# Fitting a minibinder to a Flavobacteriaceae ATPase

This site posed a problem of mixed chemistry. Aromatic and aliphatic side chains, which favor being covered, lay beside charged groups, which are costly to bury without a partner. The target was a predicted ATPase from Flavobacteriaceae, possibly just one domain of it, and the binder was a 63-residue protein with two helices joined by a loop. Nothing was tested at the bench: all structures and effects on binding came from computation.

Target sequence: MNHKKIVITGGPSTGKTSVIQQLEQQGFHCMEEVVRKMTADKLFEEDSEAFATNPIISVSDPLQFNLNLLEQRIAQYRSAAESKEKIVFFDRGVPDIMGYMQCFGQPYGELFERAGKEIRYDLVFLMPPWQEIHTVDTERFENFEESIQIDACLAKVYRNFGYDPVSVPKIGVADRVDFILDWINKI

Starting binder: MSKESKKEKEMIKKIKNLIKNADFQVFYMTQDVKDGEKRKKIRKKLKKELDKEIEKVIKEFKQ

A model of the two together, with the target as the first chain:
Amino acid sequence: MNHKKIVITGGPSTGKTSVIQQLEQQGFHCMEEVVRKMTADKLFEEDSEAFATNPIISVSDPLQFNLNLLEQRIAQYRSAAESKEKIVFFDRGVPDIMGYMQCFGQPYGELFERAGKEIRYDLVFLMPPWQEIHTVDTERFENFEESIQIDACLAKVYRNFGYDPVSVPKIGVADRVDFILDWINKI
Amino acid sequence: MSKESKKEKEMIKKIKNLIKNADFQVFYMTQDVKDGEKRKKIRKKLKKELDKEIEKVIKEFKQ
């Protein structure tokens, strides 16, 4: 039984979360976003014992931080193989790690290259930067130009790993979901 | 260039790299978090970790 493995990716403030929530509400199986699990409230409370025994943050060792992310996304991919659903959506994919590394000037070596080649998704959707919904938030992402740079990095990295990312139109959430599902029906 | 000047340049480089790493990790961990209070908690935690690492570098420089 062949499961279709669908990645939905994009920079911040692109409407990605709303699209994922709508897909979930329609009953589709969406794998939990890996970083959201890492940011559970208990893990980020001061003096948290859970954080001390499983620290994912590694300010002094950026390679270790990215290796932790890679491990978690590979585990997520393998877990999806156990799904009985015909379609499984991923909120970001393995190549996202390398795209952000490149965007922030961190080269990646053969381990990451091999993982990106071995992990195979069926279709990749890219949520473009969208000025009208871009949230100005000094705590999060400071300007729209950075959103454009992130979008370019994500598009490039997915192409490097053999995908042709499909840009999702800047339209309402329900119409975006219809667009995505129509594309999936063509494969 | 003197030994002390080279040692100072190395310390500054290490601190700049720590700041860059923390900025990257803050961005990565907050980009998909809608709740502003949760984003603040994440930034506070990473800032505390950054401060700890900077203090380690300064301590190494003094020795």
């Amino acid at each position: 039984m062949n499961h279709k493995k669908i990645v939905i990716t994009g920079g911040p403030s692109t409407g990605k979360t709303s699209v994922i929530q709508q897909l979930e509400q329609q009953g589709f199986h969406c794998m939990e976003e890996v970083v959201r699990k890492m940011t559970a409230d208990k893990l980020f409370e001061e003096d948290s014992e859970a954080f001390a025994t499983n620290p994912i943050i590694s300010v002094s060792d950026p390679l270790q931080f990215n290796l932790n992310l890679l491990e978690q996304r590979i585990a997520q991919y393998r877990s999806a193989a156990e799904s009985k659903e015909k379609i499984v959506f991923f909120d970001r994919g393995v190549p996202d790690i390398m795209g952000y590394m490149q965007c922030f000037g961190q080269p990646y070596g053969e381990l990451f290259e091999r993982a990106g080649k071995e992990i195979r998704y069926d279709l990749v959707f890219l949520m473009p930067p969208w000025q009208e919904i871009h949230t100005v938030d000094t705590e999060r992402f400071e300007n729209f130009e950075e959103s454009i740079q992130i979008d370019a990095c994500l598009a490039k990295v997915y192409r490097n790993f053999g995908y042709d990312p499909v840009s999702v139109p800047k339209i309402g959430v329900a119409d975006r979901v219809d667009f995505i599902l129509d594309w999936i029906n063509k494969i | 260039m003197s030994k002390e000047s080279k040692k100072e340049k190395e310390m500054i480089k290490k601190i700049k790299n720590l700041i860059k790493n923390a900025d990257f990790q803050v961005f990565y961990m907050t980009q998909d978090v809608k709740d502003g209070e949760k984003r603040k908690k994440i930034r506070k935690k990473l800032k505390k970790e950054l401060d700890k690492e900077i203090e380690k570098v300064i301590k190494e420089f003094k020795q």

In each round, a script made substitutions in the best binder so far, the incumbent, and the variant was compared with it.

## The first helix and the target's nonpolar face

Round 1 introduced Y28V/M29L/Q31A, which was predicted to be beneficial and became the incumbent. Binder Tyr28 had reached target Val35, Phe65, Leu69 and Tyr100, whereas valine kept only Phe65. Binder Leu29 lay against target Thr39 and Phe65, and Ala31 traded glutamine's hydrogen bonds to target Arg92 and Tyr100 for a backbone bond to Arg140. Binder Phe24 also gained target Asn66 and Met101, so smaller side chains may have let the helix settle more comfortably.

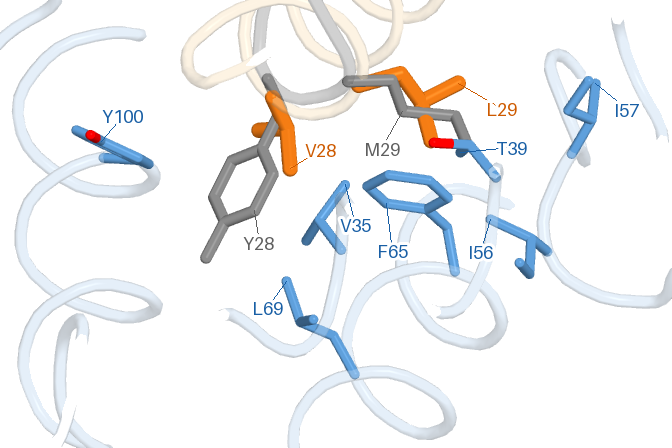
M29L and Y28V near target Val35, Thr39, Phe65 and Tyr100, with old side chains gray, new ones orange and target residues blue. In every panel, a dashed line is a polar contact in that particular model; the text counts only contacts that most of the models share.

In round 2, L18I/Q25T was predicted to be deleterious. Binder Ile18 lost leucine's contact with target Val59. Thr25 kept glutamine's hydrogen bond to the target Ser58 backbone but exchanged Phe65 for Val59, and binder Asn21 lost its bond to the Val59 backbone. The shorter, beta-branched side chains may have fitted this target loop less well.

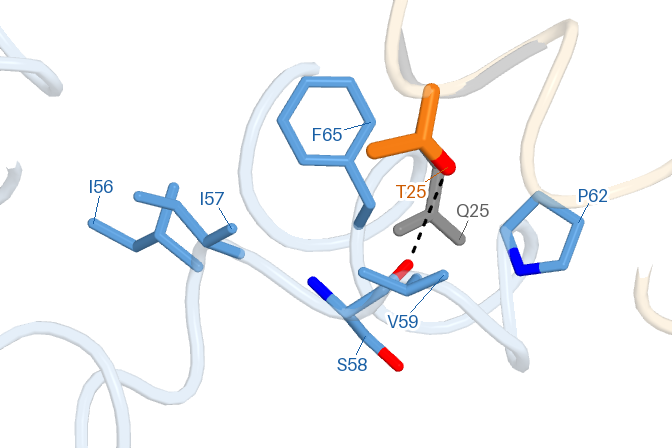
Q25T beside target Ser58, Val59 and Phe65.

L18D/K44E/E49D, in round 3, was predicted to be strongly deleterious, and the binder could not be placed reliably. Binder Leu18 had covered target Val59 and Ser60, Glu49 had touched target Ile57, and Lys44 had no consistent partner. A carboxylate against valine was a plausible cause, though the three changes were not separated.

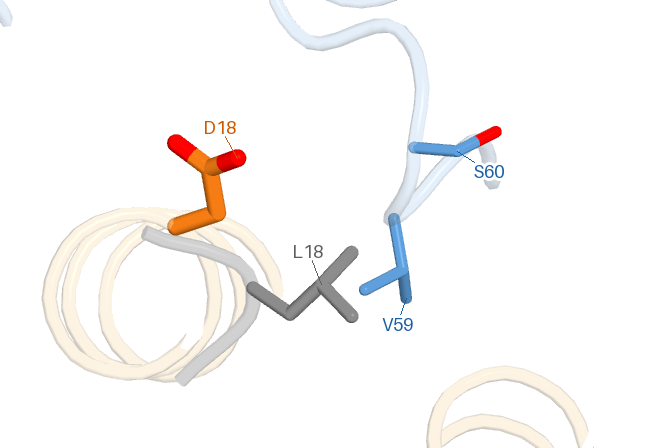
L18D near target Val59 and Ser60, with the variant laid onto the earlier design's pose.

## The connecting loop and the patch around target Phe65

For round 4's F24I/D32E/K45R, the predicted effect was strongly deleterious. Binder Ile24 retained target Tyr100, Met101 and Phe104 but gave up the ring's contacts with Phe65, Asn66 and Gln106. Binder Glu32 preserved aspartate's salt bridges to target Lys16 and Arg92, while Arg45 kept target Phe51 and lost Ile57. The missing ring was the most visible loss, although a longer acid could also have strained the loop.

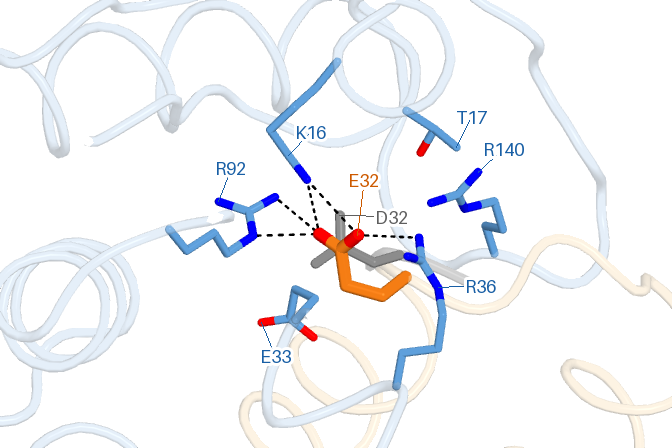
D32E among target Lys16, Glu33 and Arg92.

Round 5 brought Q25F/K41R, which was predicted to be beneficial and was carried forward. Binder Phe25 surrendered glutamine's hydrogen bond to the target Ser58 backbone but spread across Ile57, Ser58, Val59, Pro62 and Phe65, a largely nonpolar patch suited to a broad ring. Binder Lys41 had only grazed target Phe44; arginine bonded to its backbone and reached Glu46. Either substitution could have supplied the gain.

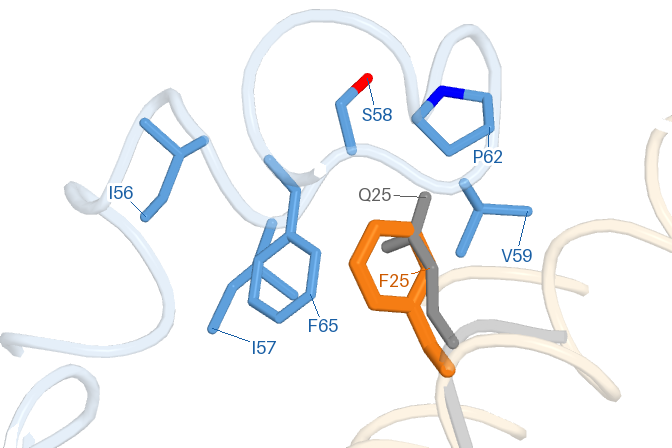
Q25F beside target Ile57, Val59, Pro62 and Phe65.

The round 6 pair, D32P/E53A, was predicted to be severely deleterious, leaving the binder's position uncertain. Binder Asp32 had paired with target Lys16 and Arg92 despite the nearby acids Glu33 and Asp91, whereas binder Glu53 had only skimmed target Val59 and Ser60. Proline carries no charge and constrains the backbone, making it the likelier culprit.

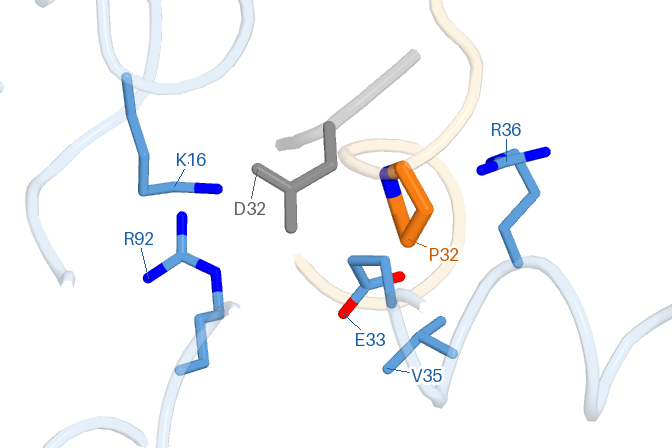
D32P near target Lys16, Glu33 and Arg92, with the variant laid onto the earlier design's pose.

V28A/L50S followed in round 7 and was predicted to be markedly deleterious. Binder Val28 had rested against target Phe65 and Tyr100, but alanine made only faint contact with Val35 and Tyr100, perhaps leaving a gap. Binder position 50 remained marginal to target Val59, although serine could have weakened the binder's own helical core.

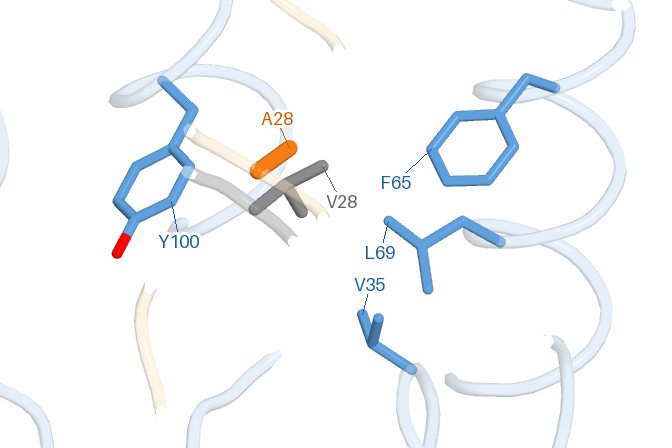
V28A near target Val35, Phe65 and Tyr100.

Round 8 tried F25H/R41K, with a deleterious predicted effect. Binder His25 restored the hydrogen bond to the target Ser58 backbone and kept Phe65, but left Ile57, Val59 and Pro62. Binder Lys41 lost arginine's hold on target Phe44 and Glu46. The pattern resembled that before round 5, suggesting that the recovered hydrogen bond did not repay these losses.

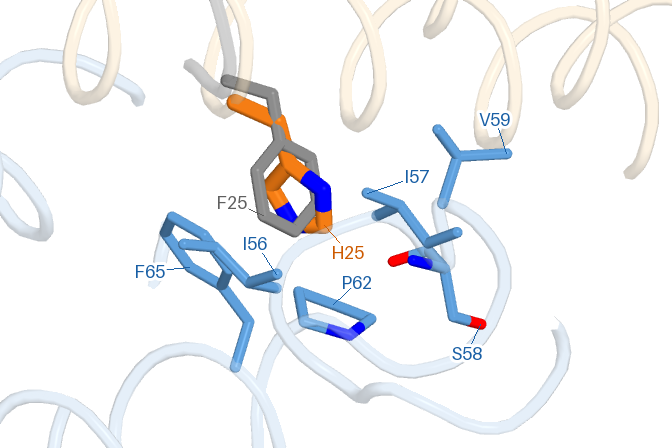
F25H beside target Ser58, Val59 and Phe65.

## The second helix and the center of the interface

In round 9, the combination I42L/K45Y/L50N was predicted to be deleterious. Binder position 42 moved from target Phe44 to Leu43. Binder Tyr45 stayed against target Phe51 and bonded to its backbone, replacing lysine's bond to the Glu45 backbone, while Asn50 remained peripheral. Binder Leu18 and Asn21 both lost target Val59, so changes in the second helix may have displaced the first.

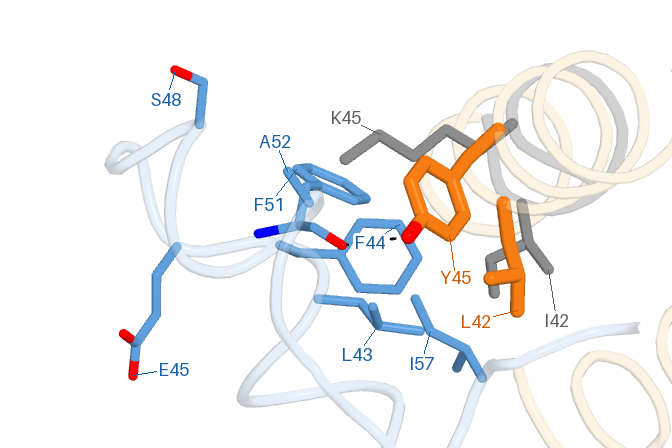
K45Y and I42L near target Leu43, Phe44, Glu45 and Phe51.

A strongly deleterious effect was predicted for round 10's F25M/V28E, which yielded no dependable binding arrangement. Binder Phe25 and Val28 had both met target Phe65, with the valine also touching Tyr100. Burying glutamate among those rings would probably be costly, though methionine's contribution remained unknown.

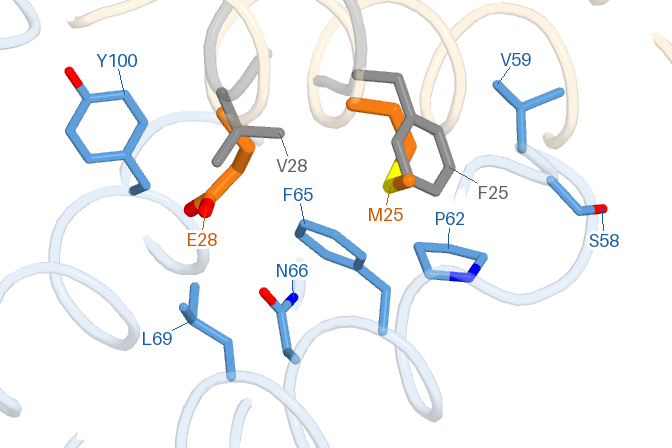
F25M and V28E near target Val59, Pro62, Phe65 and Tyr100.

Round 11 combined D23I/F25N/L29M and was predicted to be highly deleterious. Binder Asn25 offered a hydrogen bond to the target Ile57 backbone in place of the ring's broad coverage. Binder Ile23 only brushed target Phe104, which aspartate had contacted, and Phe141. Because binder Met29 matched leucine's contacts with target Thr39, Phe44, Ile57 and Phe65, suspicion fell mainly on the other substitutions.

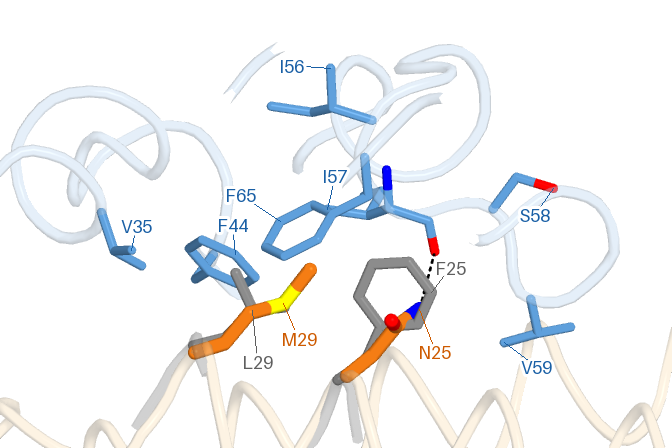
L29M and F25N near target Phe44, Ile57 and Phe65.

F25L/A31M/K45A, round 12, was predicted to be deleterious. Binder Leu25 kept target Ser58, Val59 and Phe65 but missed Ile57 and Pro62. Binder Met31 reached further than alanine, meeting target Arg92 and Tyr100, and Ala45 retained target Phe51 without lysine's hydrogen bond. Binder Arg41 also lost its bond to the target Phe44 backbone. Nonpolar character at position 25 may have been insufficient without phenylalanine's breadth.

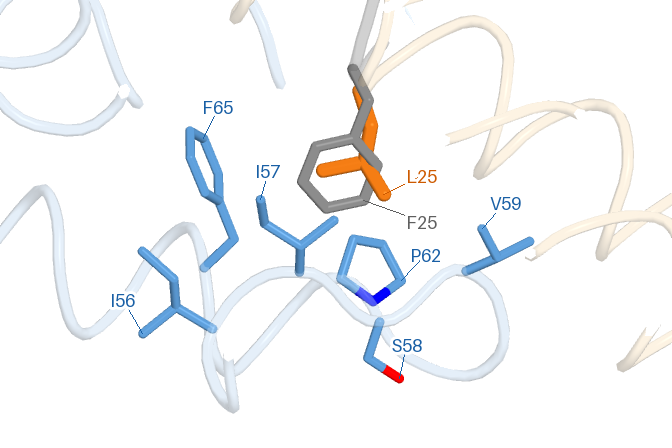
F25L beside target Ile57, Val59, Pro62 and Phe65.

## The rim around target Phe104 and Thr17

Round 13's F27T/K34Q/K45A was predicted to be beneficial, and it replaced the incumbent. Binder Thr27 gave up the ring's contacts with target Pro12 and Ile150, kept Tyr100 and Phe104, and hydrogen-bonded to Glu146. A small hydroxyl-bearing side chain plausibly suited this boundary between rings and an acid. Binder Gln34 bonded to target Thr17 where lysine had bonded to Gln21, and Ala45 touched target Phe44 and Phe51. K45A had also appeared in round 12, so its own effect remained unresolved.

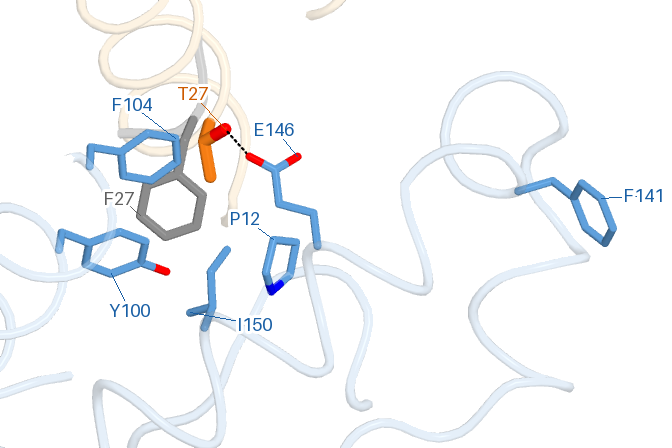
F27T among target Pro12, Tyr100, Phe104, Glu146 and Ile150.

In round 14, D23I/F25D/E53D was predicted to be sharply deleterious. Binder Asp25 retained only target Phe65, probably paying to place a charge on a nonpolar patch. Binder Ile23 removed an acid near target Glu146 but hardly reached Phe104, and binder Thr27 lost its bond to Glu146. Position 53 stayed at the margin.

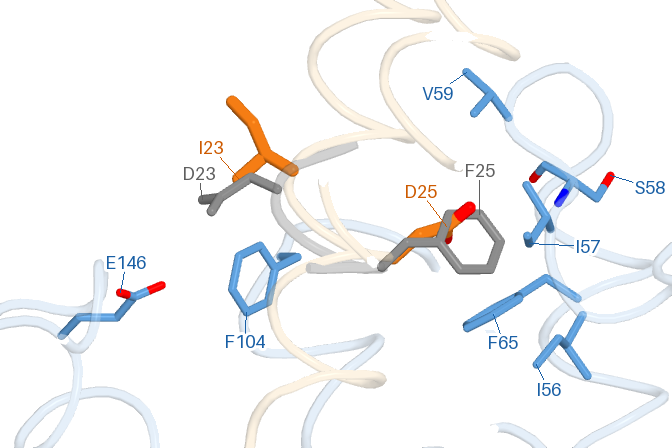
F25D and D23I near target Val59, Phe65, Phe104 and Glu146.

The prediction for K20E/F24K/Q34H in round 15 was strongly deleterious. Binder Glu20 lost lysine's contact with target Phe104. Lys24 touched that residue and bonded to its backbone, but abandoned target Pro62, Phe65, Tyr100 and Gln106. Binder His34 kept target Thr17 and added a bond to Asp137, while binder Arg39 lost its salt bridge to that acid. New hydrogen bonds apparently could not offset the missing ring and other lost contacts.

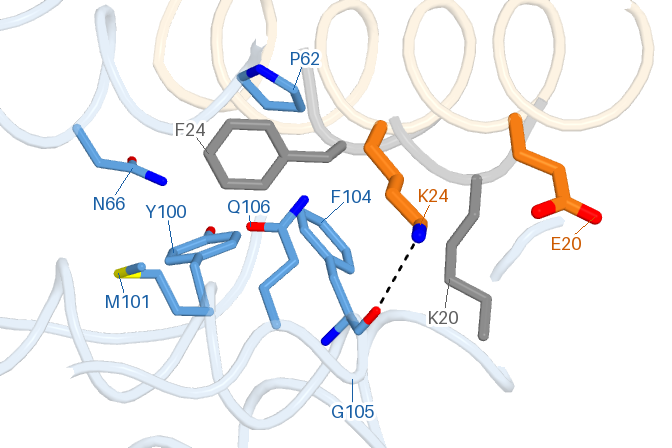
F24K and K20E near target Pro62, Tyr100, Phe104 and Gln106.

Round 16 made D23K/Q34E/Q63N, which was predicted to be neutral, so the incumbent stayed. Binder Glu34 met target Thr17 just as glutamine had, and position 63 remained without a partner. Binder Lys23 replaced an acid near target Glu146 but only grazed it and Phe104, while binder Thr27 lost its hydrogen bond. Either these changes mattered little or they cancelled.

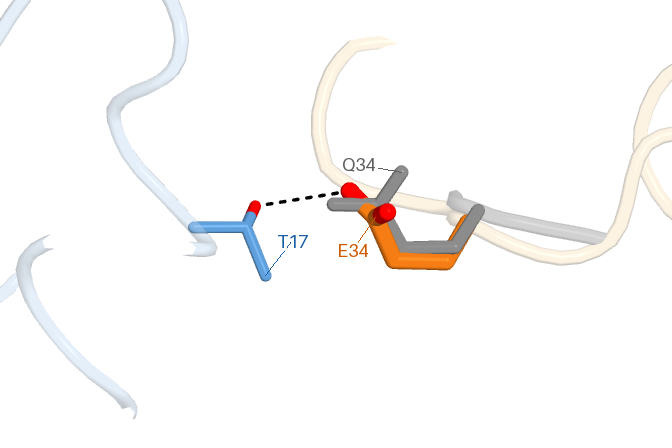
Q34E beside target Thr17.

F24Y/T27F/R43E, in round 17, was predicted to be deleterious. Binder Tyr24 gained a hydrogen bond to target Asn66 but lost Phe65. Binder Phe27 recovered target Pro12 and Ile150 at the expense of the bond to Glu146. Binder Glu43 removed arginine's salt bridge with target Glu139. Each substitution gave something up, so none could be singled out.

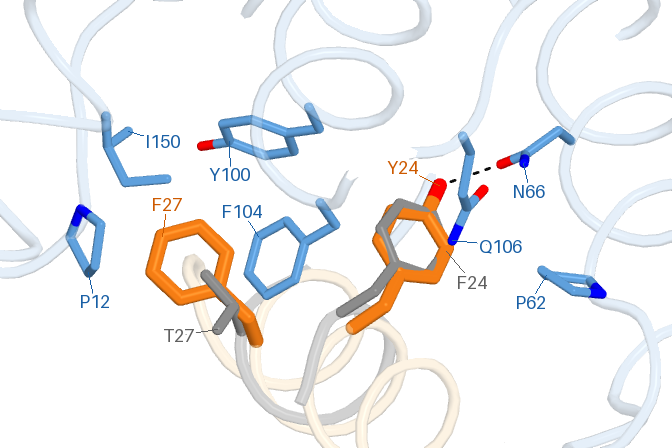
F24Y and T27F near target Asn66, Tyr100, Phe104 and Ile150.

## What the target asked of a binder

The best design came from round 13 and carried Q25F/F27T/Y28V/M29L/Q31A/K34Q/K41R/K45A. It was predicted to be far better than the start, with a confidently modelled interface.

Final binder: MSKESKKEKEMIKKIKNLIKNADFFVTVLTADVQDGEKRKRIRKALKKELDKEIEKVIKEFKQ

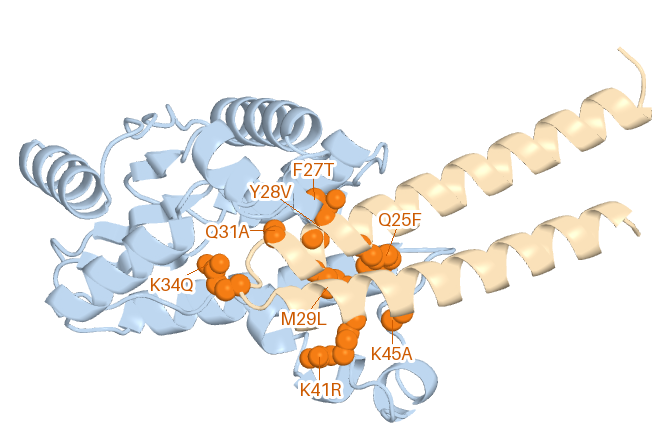
The whole final complex, with the target pale blue, the binder pale orange and side chains that differ from the start as orange spheres.

Because substitutions always came in groups, the preferences at single positions were inferences. The predictions favored a nonpolar center on the binder's first helix: phenylalanines at 24 and 25, together covering target Ile57, Val59, Pro62, Phe65, Tyr100 and Phe104, with valine at 28 and leucine at 29 beside Phe65. Binder Leu18 and Asn21 held the edge at target Val59, while small residues at 27 and 31 were favored, with Thr27 reaching target Glu146.

Around this center, the favored designs matched polar partners: binder Asp32 with target Lys16 and Arg92, Gln34 with target Thr17, Arg39 with target Asp137, Arg43 with target Glu139, and Arg41 with the target Phe44 backbone. Binder Ile42 and Ala45 supplied nonpolar contact with target Phe44 and, for the alanine, Phe51.

The predictions disfavored variants that put charge at binder positions 18, 24, 25 or 28, replaced either central phenylalanine, shrank Val28 to alanine or altered Asp32, even to glutamate. Trading a central ring's coverage for a hydrogen bond was consistently disfavored.